# Shaping a minibinder for a Tetrahymena eIF-5A family protein

The target, a translation initiation factor eIF-5A family protein from Tetrahymena thermophila (possibly one domain): MNCKYKSGNYIGDDGASTIGKALGNFKFLTNLKFDISGNEIGDKGAQNIGLGLSNCTQLTNLEFCIRYNQIGDDGASTIGAALGNFKFLTNLKFNISFNKIGDKGAQNIGLGLSNCTQLTNLEFYISNNQIGDDGASTIGAALGNFKFLINLTFYIQGNQIGDKGAQNIGLGLSNCTQLTNLIFSSEQI

The starting 66-residue binder: EKLLLRFRFPADKEAAKELIEAVVEILESLADDGEAEEITIKIRYDDDDDGTLEVEIEIKPDDDDD

This is the structural model for those sequences.
């Protein structure tokens, strides 16, 4: 239960920005578990978190949970760009559900994710945003790059994805030929 | 070796601000050492405890403190 809101700015953009900048100093980090969910973080905080993360290029394991915030396309895009730097990543848990991300943010997340070609385990949660077919298609295309993916959890329900987006996700999944475990939830409609 | 810091307190704006400043100071101090390979940061609003803010920082720096 983490949807009940107090009108305080517990961490907010300023706190998230300061923590994000500090993360950028850990250039040799190989394992990061980062959960700052439910902290009224908007695009400014998310952008600074993404900029800090972009310096952590040696990550092999990342658990990144920033759900139940107020992140839009600009914040999501900066976090997505950071994902594109993680060329050694083998395990990713990425949860940015319950935000305000549209197609632009989702496209940039997909573009970054497409560079994580060494992934063997992916948990991807981007449910309850404002993503349409273009965002879904770019994320779907990224799935097609994962030649070594064994385990996939993929939740994208509660968005505005139509037939084209669903088809391109399916096409990406069809290219994951090493996949042995799939947990999937996409559209309610 | 790991450093574990865990804080729980009733959520209010000033307590949250003070805690964030402490977290950042700790992170910046550890970054100056440049040796941390694994970090866990958990900063969440926990509504089940009447809106308490929960902060957990676990750092597993390199045992080699050279």
């Amino acid at each position: 239960m983490n949807c009940k809101y107090k009108s305080g700015n517990y961490i907010g953009d300023d706190g998230a920005s300061t923590i994000g900048k500090a993360l950028g100093n850990f250039k040799f980090l190989t394992n990061l578990k980062f959960d700052i969910s439910g902290n009224e973080i908007g695009d400014k905080g998310a952008q600074n978190i993404g900029l800090g993360l972009s310096n952590c290029t040696q990550l092999t394991n990342l658990e990144f949970c920033i759900r139940y915030n107020q992140i839009g396309d600009d914040g999501a895009s900066t976090i997505g760009a950071a994902l594109g730097n993680f060329k050694f990543l083998t395990n990713l848990k990425f949860n940015i559900s319950f935000n305000k991300i549209g197609d632009k943010g989702a496209q940039n997340i997909g573009l970054g994710l497409s560079n994580c070609t060494q992934l063997t385990n992916l948990e991807f949660y981007i449910s309850n945003n404002q993503i349409g077919d273009d965002g879904a298609s770019t994320i779907g295309a990224a799935l097609g790059n994962f030649k070594f993916l064994i385990n996939l959890t993929f939740y994208i329900q509660g968005n505005q994805i139509g037939d084209k987006g669903a088809q391109n996700i399916g096409l990406g999944l069809s290219n994951c030929t090493q996949l042995t475990n799939l947990i999937f939830s996409s559209e309610q409609i | 070796e790991k450093l574990l810091l865990r804080f729980r307190f009733p959520a209010d704006k000033e307590a949250a601000k003070e805690l964030i400043e402490a977290v950042v100071e700790i992170l910046e101090s550890l970054a100056d050492d440049g040796e941390a390979e694994e970090i866990t940061i958990k900063i969440r609003y926990d509504d089940d405890d009447d809106g308490t803010l929960e902060v957990e920082i676990e750092i597993k720096p390199d045992d080699d403190d050279d």

The binder's first helix lies against target I11, I19, A22 and F26, while its second strand pairs with the target backbone from N31 to D35. All structures and binding effects here come from computation, not experiment. Mutations are always in the binder, and each mutant is compared with the current lead, initially the starting design.

## The helix and the paired strand

Q: True or false: L27→I, E37→D and D47→S weaken binding.

A: True, binding is predicted to weaken. L27 touches target A22 and F26, E37 hydrogen-bonds through its backbone to target T30 and N31, and D47 has no steady partner. The mutant cannot be placed reliably, leaving the cause open.

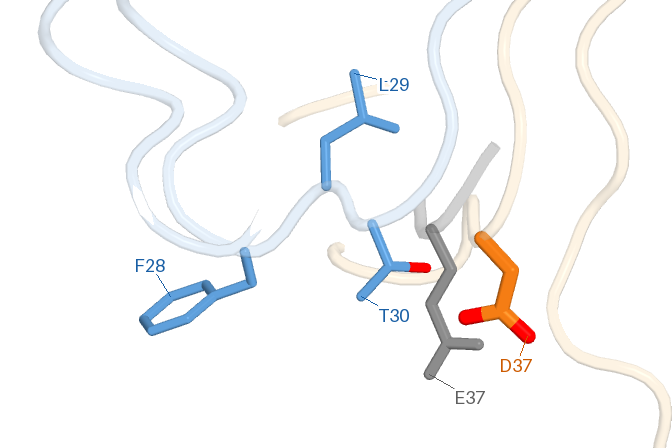
E37→D near target F28, L29 and T30, with the old side chain gray, the new one orange and target residues blue. These views use one predicted model apiece and draw its polar contacts as dashes; only those that persist from model to model count as bonds in the text.

Q: Is the V24→A, A31→L, I41→V mutant a weaker or stronger partner?

A: Weaker, the prediction suggests. Its placement is uncertain, but smaller side chains may loosen the packing of V24 against target T18 and I19, and of I41 against target F34. Leucine might also crowd target N25 and F26.

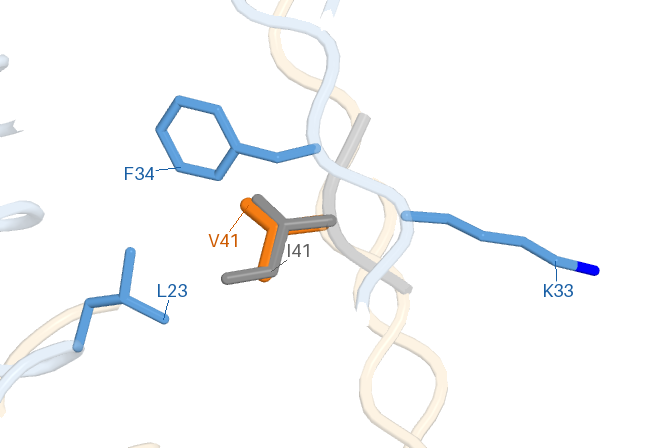
I41→V near target L23, K33 and F34.

Q: Might A11→M, I39→V and D47→N impair binding?

A: Yes, poorer binding is expected. In the current lead, A11 meets target Y10, and I39 nestles among target F26, L29 and L32. Valine may underfill that hydrophobic patch, though no dependable structure shows it.

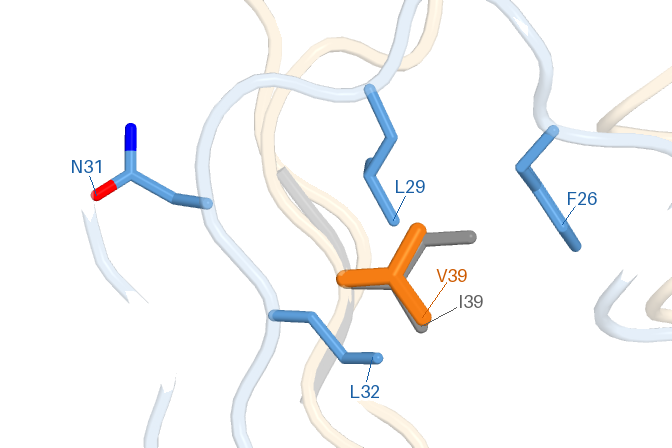
I39→V near target F26, L29, N31 and L32.

## Around target F26 and F28

Q: True or false: A16→V, G34→P and A36→V weaken binding.

A: False; predicted binding strengthens, and this becomes the current lead. P34 rests against target F28, which glycine only grazes, and V36 retains target F26. Position 16 shifts from target Y10 to N9, and binder A11 also leaves target Y10. Proline may add nonpolar contact and stiffen the loop, but its contribution is not isolated.

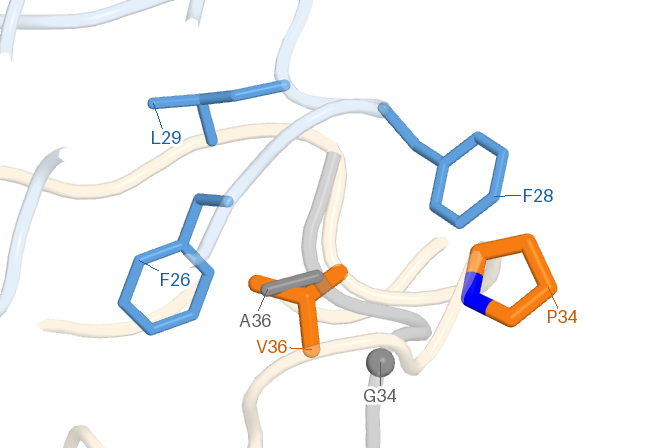
A36→V and G34→P near target F26, F28 and L29.

Q: Do V36→I and I39→G make a weaker or stronger partner?

A: Much weaker, by prediction, with no reliable bound arrangement. Glycine removes the side chain facing target F26, L29 and L32 and may destabilize the strand. That fits the I39→V result, although I36 could also crowd target F26.

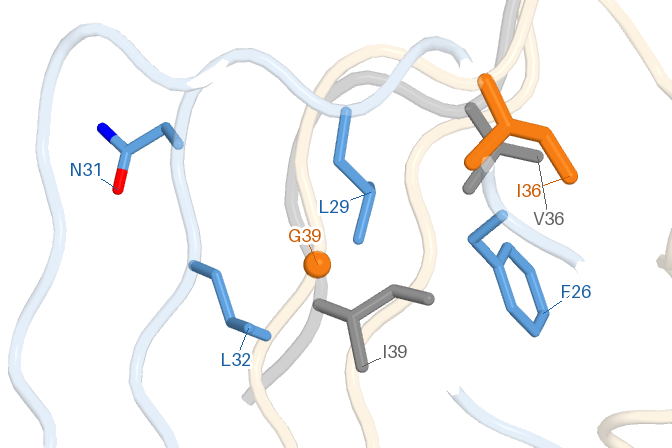
I39→G and V36→I near target F26, L29, N31 and L32.

Q: Might the P10→E, E37→R, R44→I mutant bind more poorly?

A: No; similar binding is expected, and the current lead stays. R37 keeps the backbone hydrogen bonds and reaches target F28. Position 44 loses its salt bridge to target D35, and position 10 its faint contact with target N9. These changes may cancel or simply matter little.

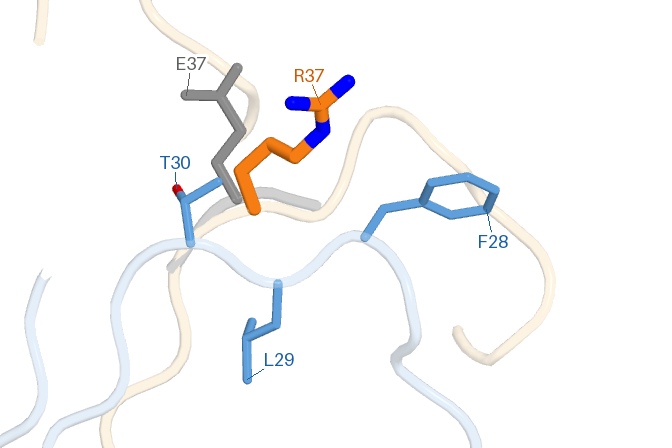
E37→R near target F28, L29 and T30.

## Across the target's helix and strand

Q: True or false: L30→F and R44→V weaken binding.

A: False; computed binding is far stronger, and both mutations carry forward. F30 keeps the contact with target F26, now between aromatic side chains. V44, well suited to a strand, trades the salt bridge for packing along target D35, I36 and S37. Binder I41 gains target L23, while binder I43 loses target I36. Either mutation could drive the gain.

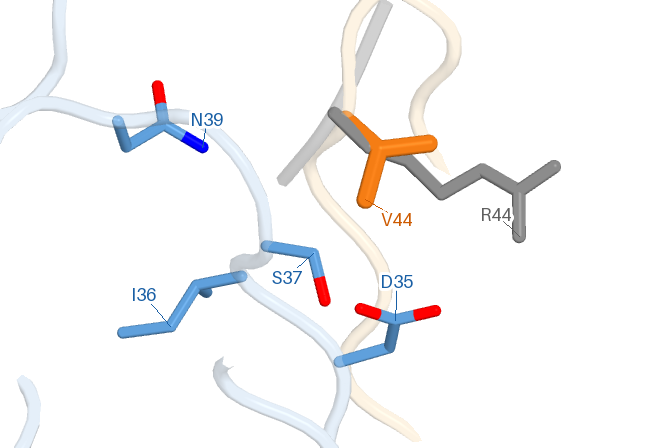
R44→V near target D35, I36, S37 and N39.

Q: Is the V16→R, L27→M, I41→F mutant a weaker or stronger partner?

A: Weaker, as modelled. R16 adds hydrogen bonds to the backbone of target G8 and Y10, and F41 exchanges target L23 for I19 and I36. However, binder positions 20, 24, 27 and 30 lose target G15, I19, A22 and F26, respectively. Despite some new helix contacts, added bulk may unsettle the fit.

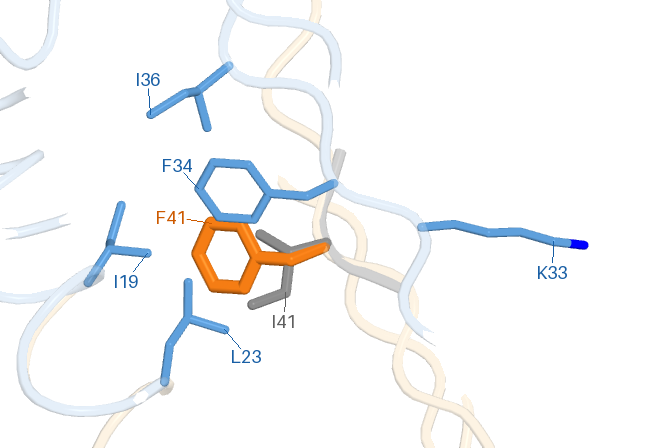
I41→F near target I19, L23, K33, F34 and I36.

## The interface rim

Q: Might A31→S, Y45→P and D50→P impair binding?

A: No; better binding is expected, making this the current lead. S31 stays against target N25. P45 meets target G38, replacing tyrosine's contacts with target N9 and Y10. Position 50, previously unengaged, reaches target C3, and binder D62 hydrogen-bonds to target T30. The prolines may help by restraining the strand's end and the following loop.

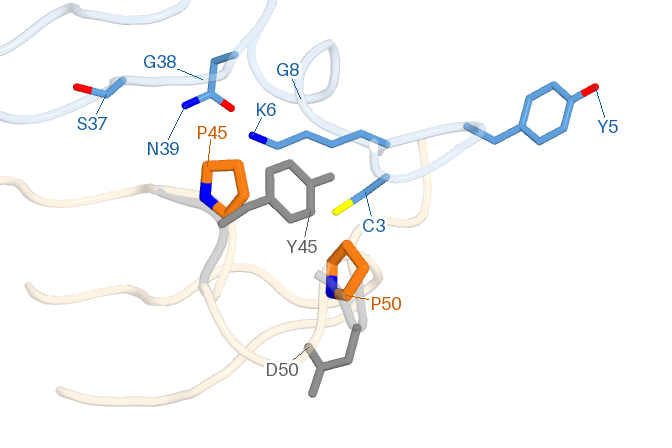
Y45→P and D50→P near target C3, Y5, K6, G8, S37, G38 and N39.

Q: True or false: E28→L, K42→Y and G51→Q weaken binding.

A: False; predicted binding improves, and all three are kept. Unlike glutamate, L28 settles against target A22, plausibly extending the hydrophobic face. Y42 lies against target D35, which lysine only brushes, while position 51 remains unengaged. Binder K13 and P50 gain backbone hydrogen bonds to target N9 and Y10, respectively, and binder V44 loses target I36.

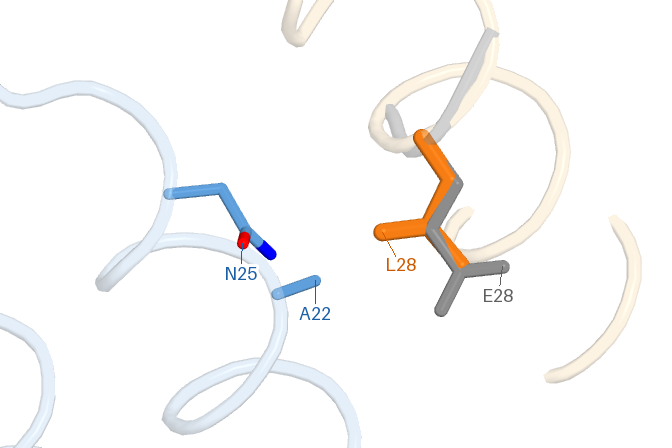
E28→L near target A22 and N25.

## Side chains along the helix and strand

Q: Do F30→A and T40→I make a weaker or stronger partner?

A: Weaker, the computation indicates. A30 still meets target F26, and I40 target K33, but alanine offers much less surface. Binder K13, V36 and I41 lose target N9, F26 and L23, respectively, suggesting a wider shift.

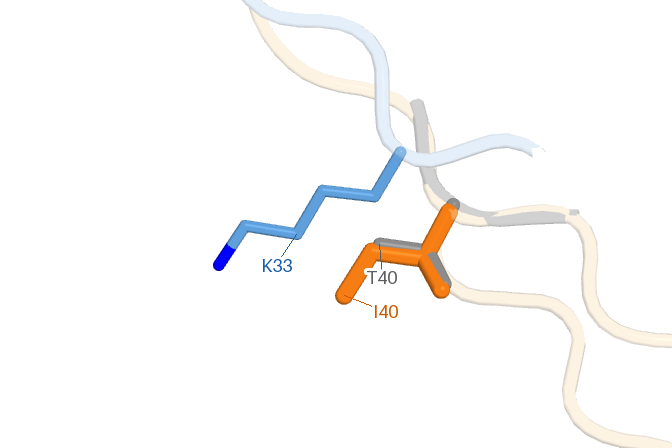
T40→I near target K33.

Q: Might the V24→S, L28→M, I43→F mutant bind more poorly?

A: Yes, poorer binding is expected. Serine loses valine's packing against target T18 and I19. M28 adds target N25, and F43 adds target I19 and I36, so new contacts do not guarantee improvement. A small polar residue in the hydrophobic face may be costly, consistent with the earlier loss when V24 shrinks.

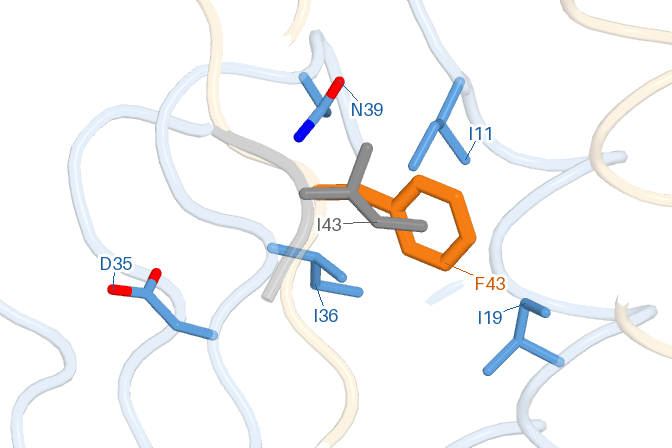
I43→F near target I11, I19, D35, I36 and N39.

Q: True or false: E38→L, T40→Y and P50→F weaken binding.

A: True, predicted binding falls sharply. Positions 38 and 40 still touch target N31 and K33, but F50 loses the hydrogen bond to target Y10. Binder K13, I41 and L53 also lose target N9, L23 and Y10, respectively. Removing proline may reshape the loop, or the more hydrophobic strand residues may suit their polar neighbors poorly.

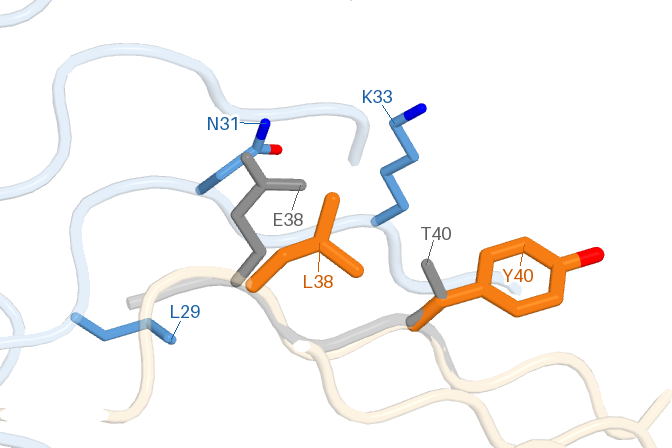
E38→L and T40→Y near target L29, N31 and K33.

## Around target N9 and I11

Q: Is the K13→E, I20→V mutant a weaker or stronger partner?

A: Apparently neither, by prediction, so the current lead stays. V20 preserves isoleucine's contacts with target I11, G15 and I19. E13 loses the hydrogen bond to target N9 and only skims that loop.

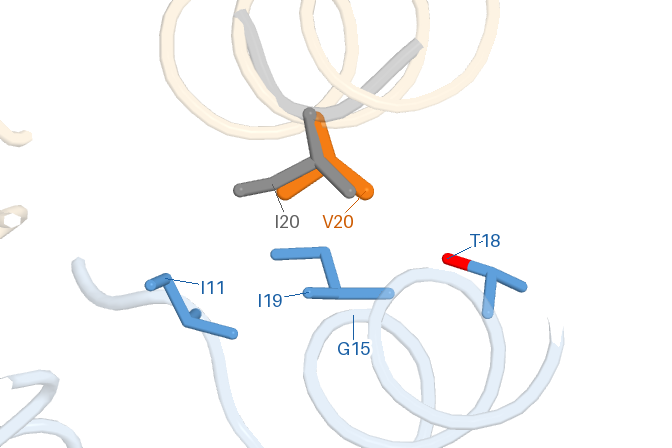
I20→V near target I11, G15, T18 and I19.

Q: Might F9→A, K13→E and D66→N impair binding?

A: No; similar binding is expected, and none is kept. Binder positions 9 and 66 lack steady target contacts before and after. The hydrogen bond to target N9 disappears again, suggesting that it contributes little.

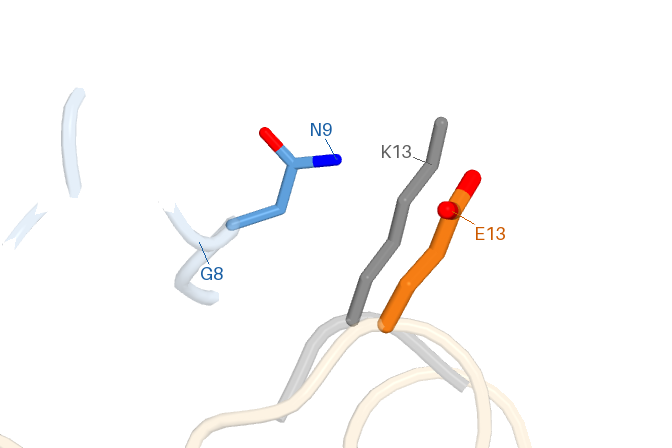
K13→E near target G8 and N9.

## The whole interface

The best design combines A16→V, E28→L, L30→F, A31→S, G34→P, A36→V, K42→Y, R44→V, Y45→P, D50→P and G51→Q, and is predicted to bind far better than the start.

Its sequence: EKLLLRFRFPADKEAVKELIEAVVEILLSFSDDPEVEEITIYIVPDDDDPQTLEVEIEIKPDDDDD

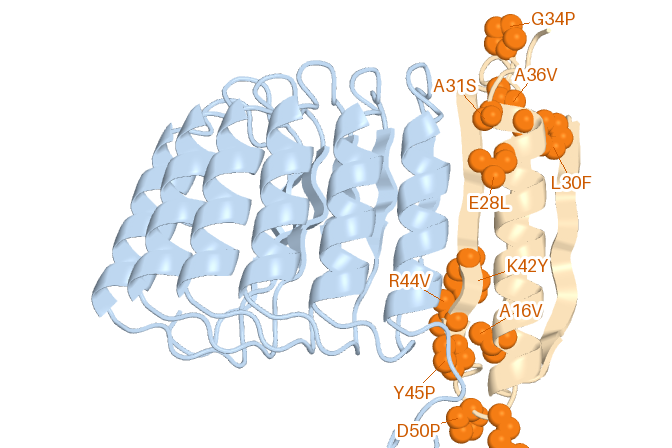
The final complex, with the target pale blue, the binder pale orange and side chains that differ from the start as orange spheres.

The predictions favor a binder strand that pairs with the target backbone through positions 37, 39, 41 and 43, with isoleucines at the last three facing hydrophobic target residues. Alongside it, they favor aliphatic helix residues at 20, 24, 27 and 28, and phenylalanine at 30, covering the target from I11 to F26. Improved designs also carry tyrosine at 42, valine at 44 and prolines at 34, 45 and 50. The salt bridge to target D35 appears dispensable.

Because the mutations come in groups, each positional preference remains an inference. With that caution, the predictions argue against shrinking binder V24, F30 or I39, putting phenylalanine at 41 or 43, or replacing P50 while making positions 38 and 40 more hydrophobic.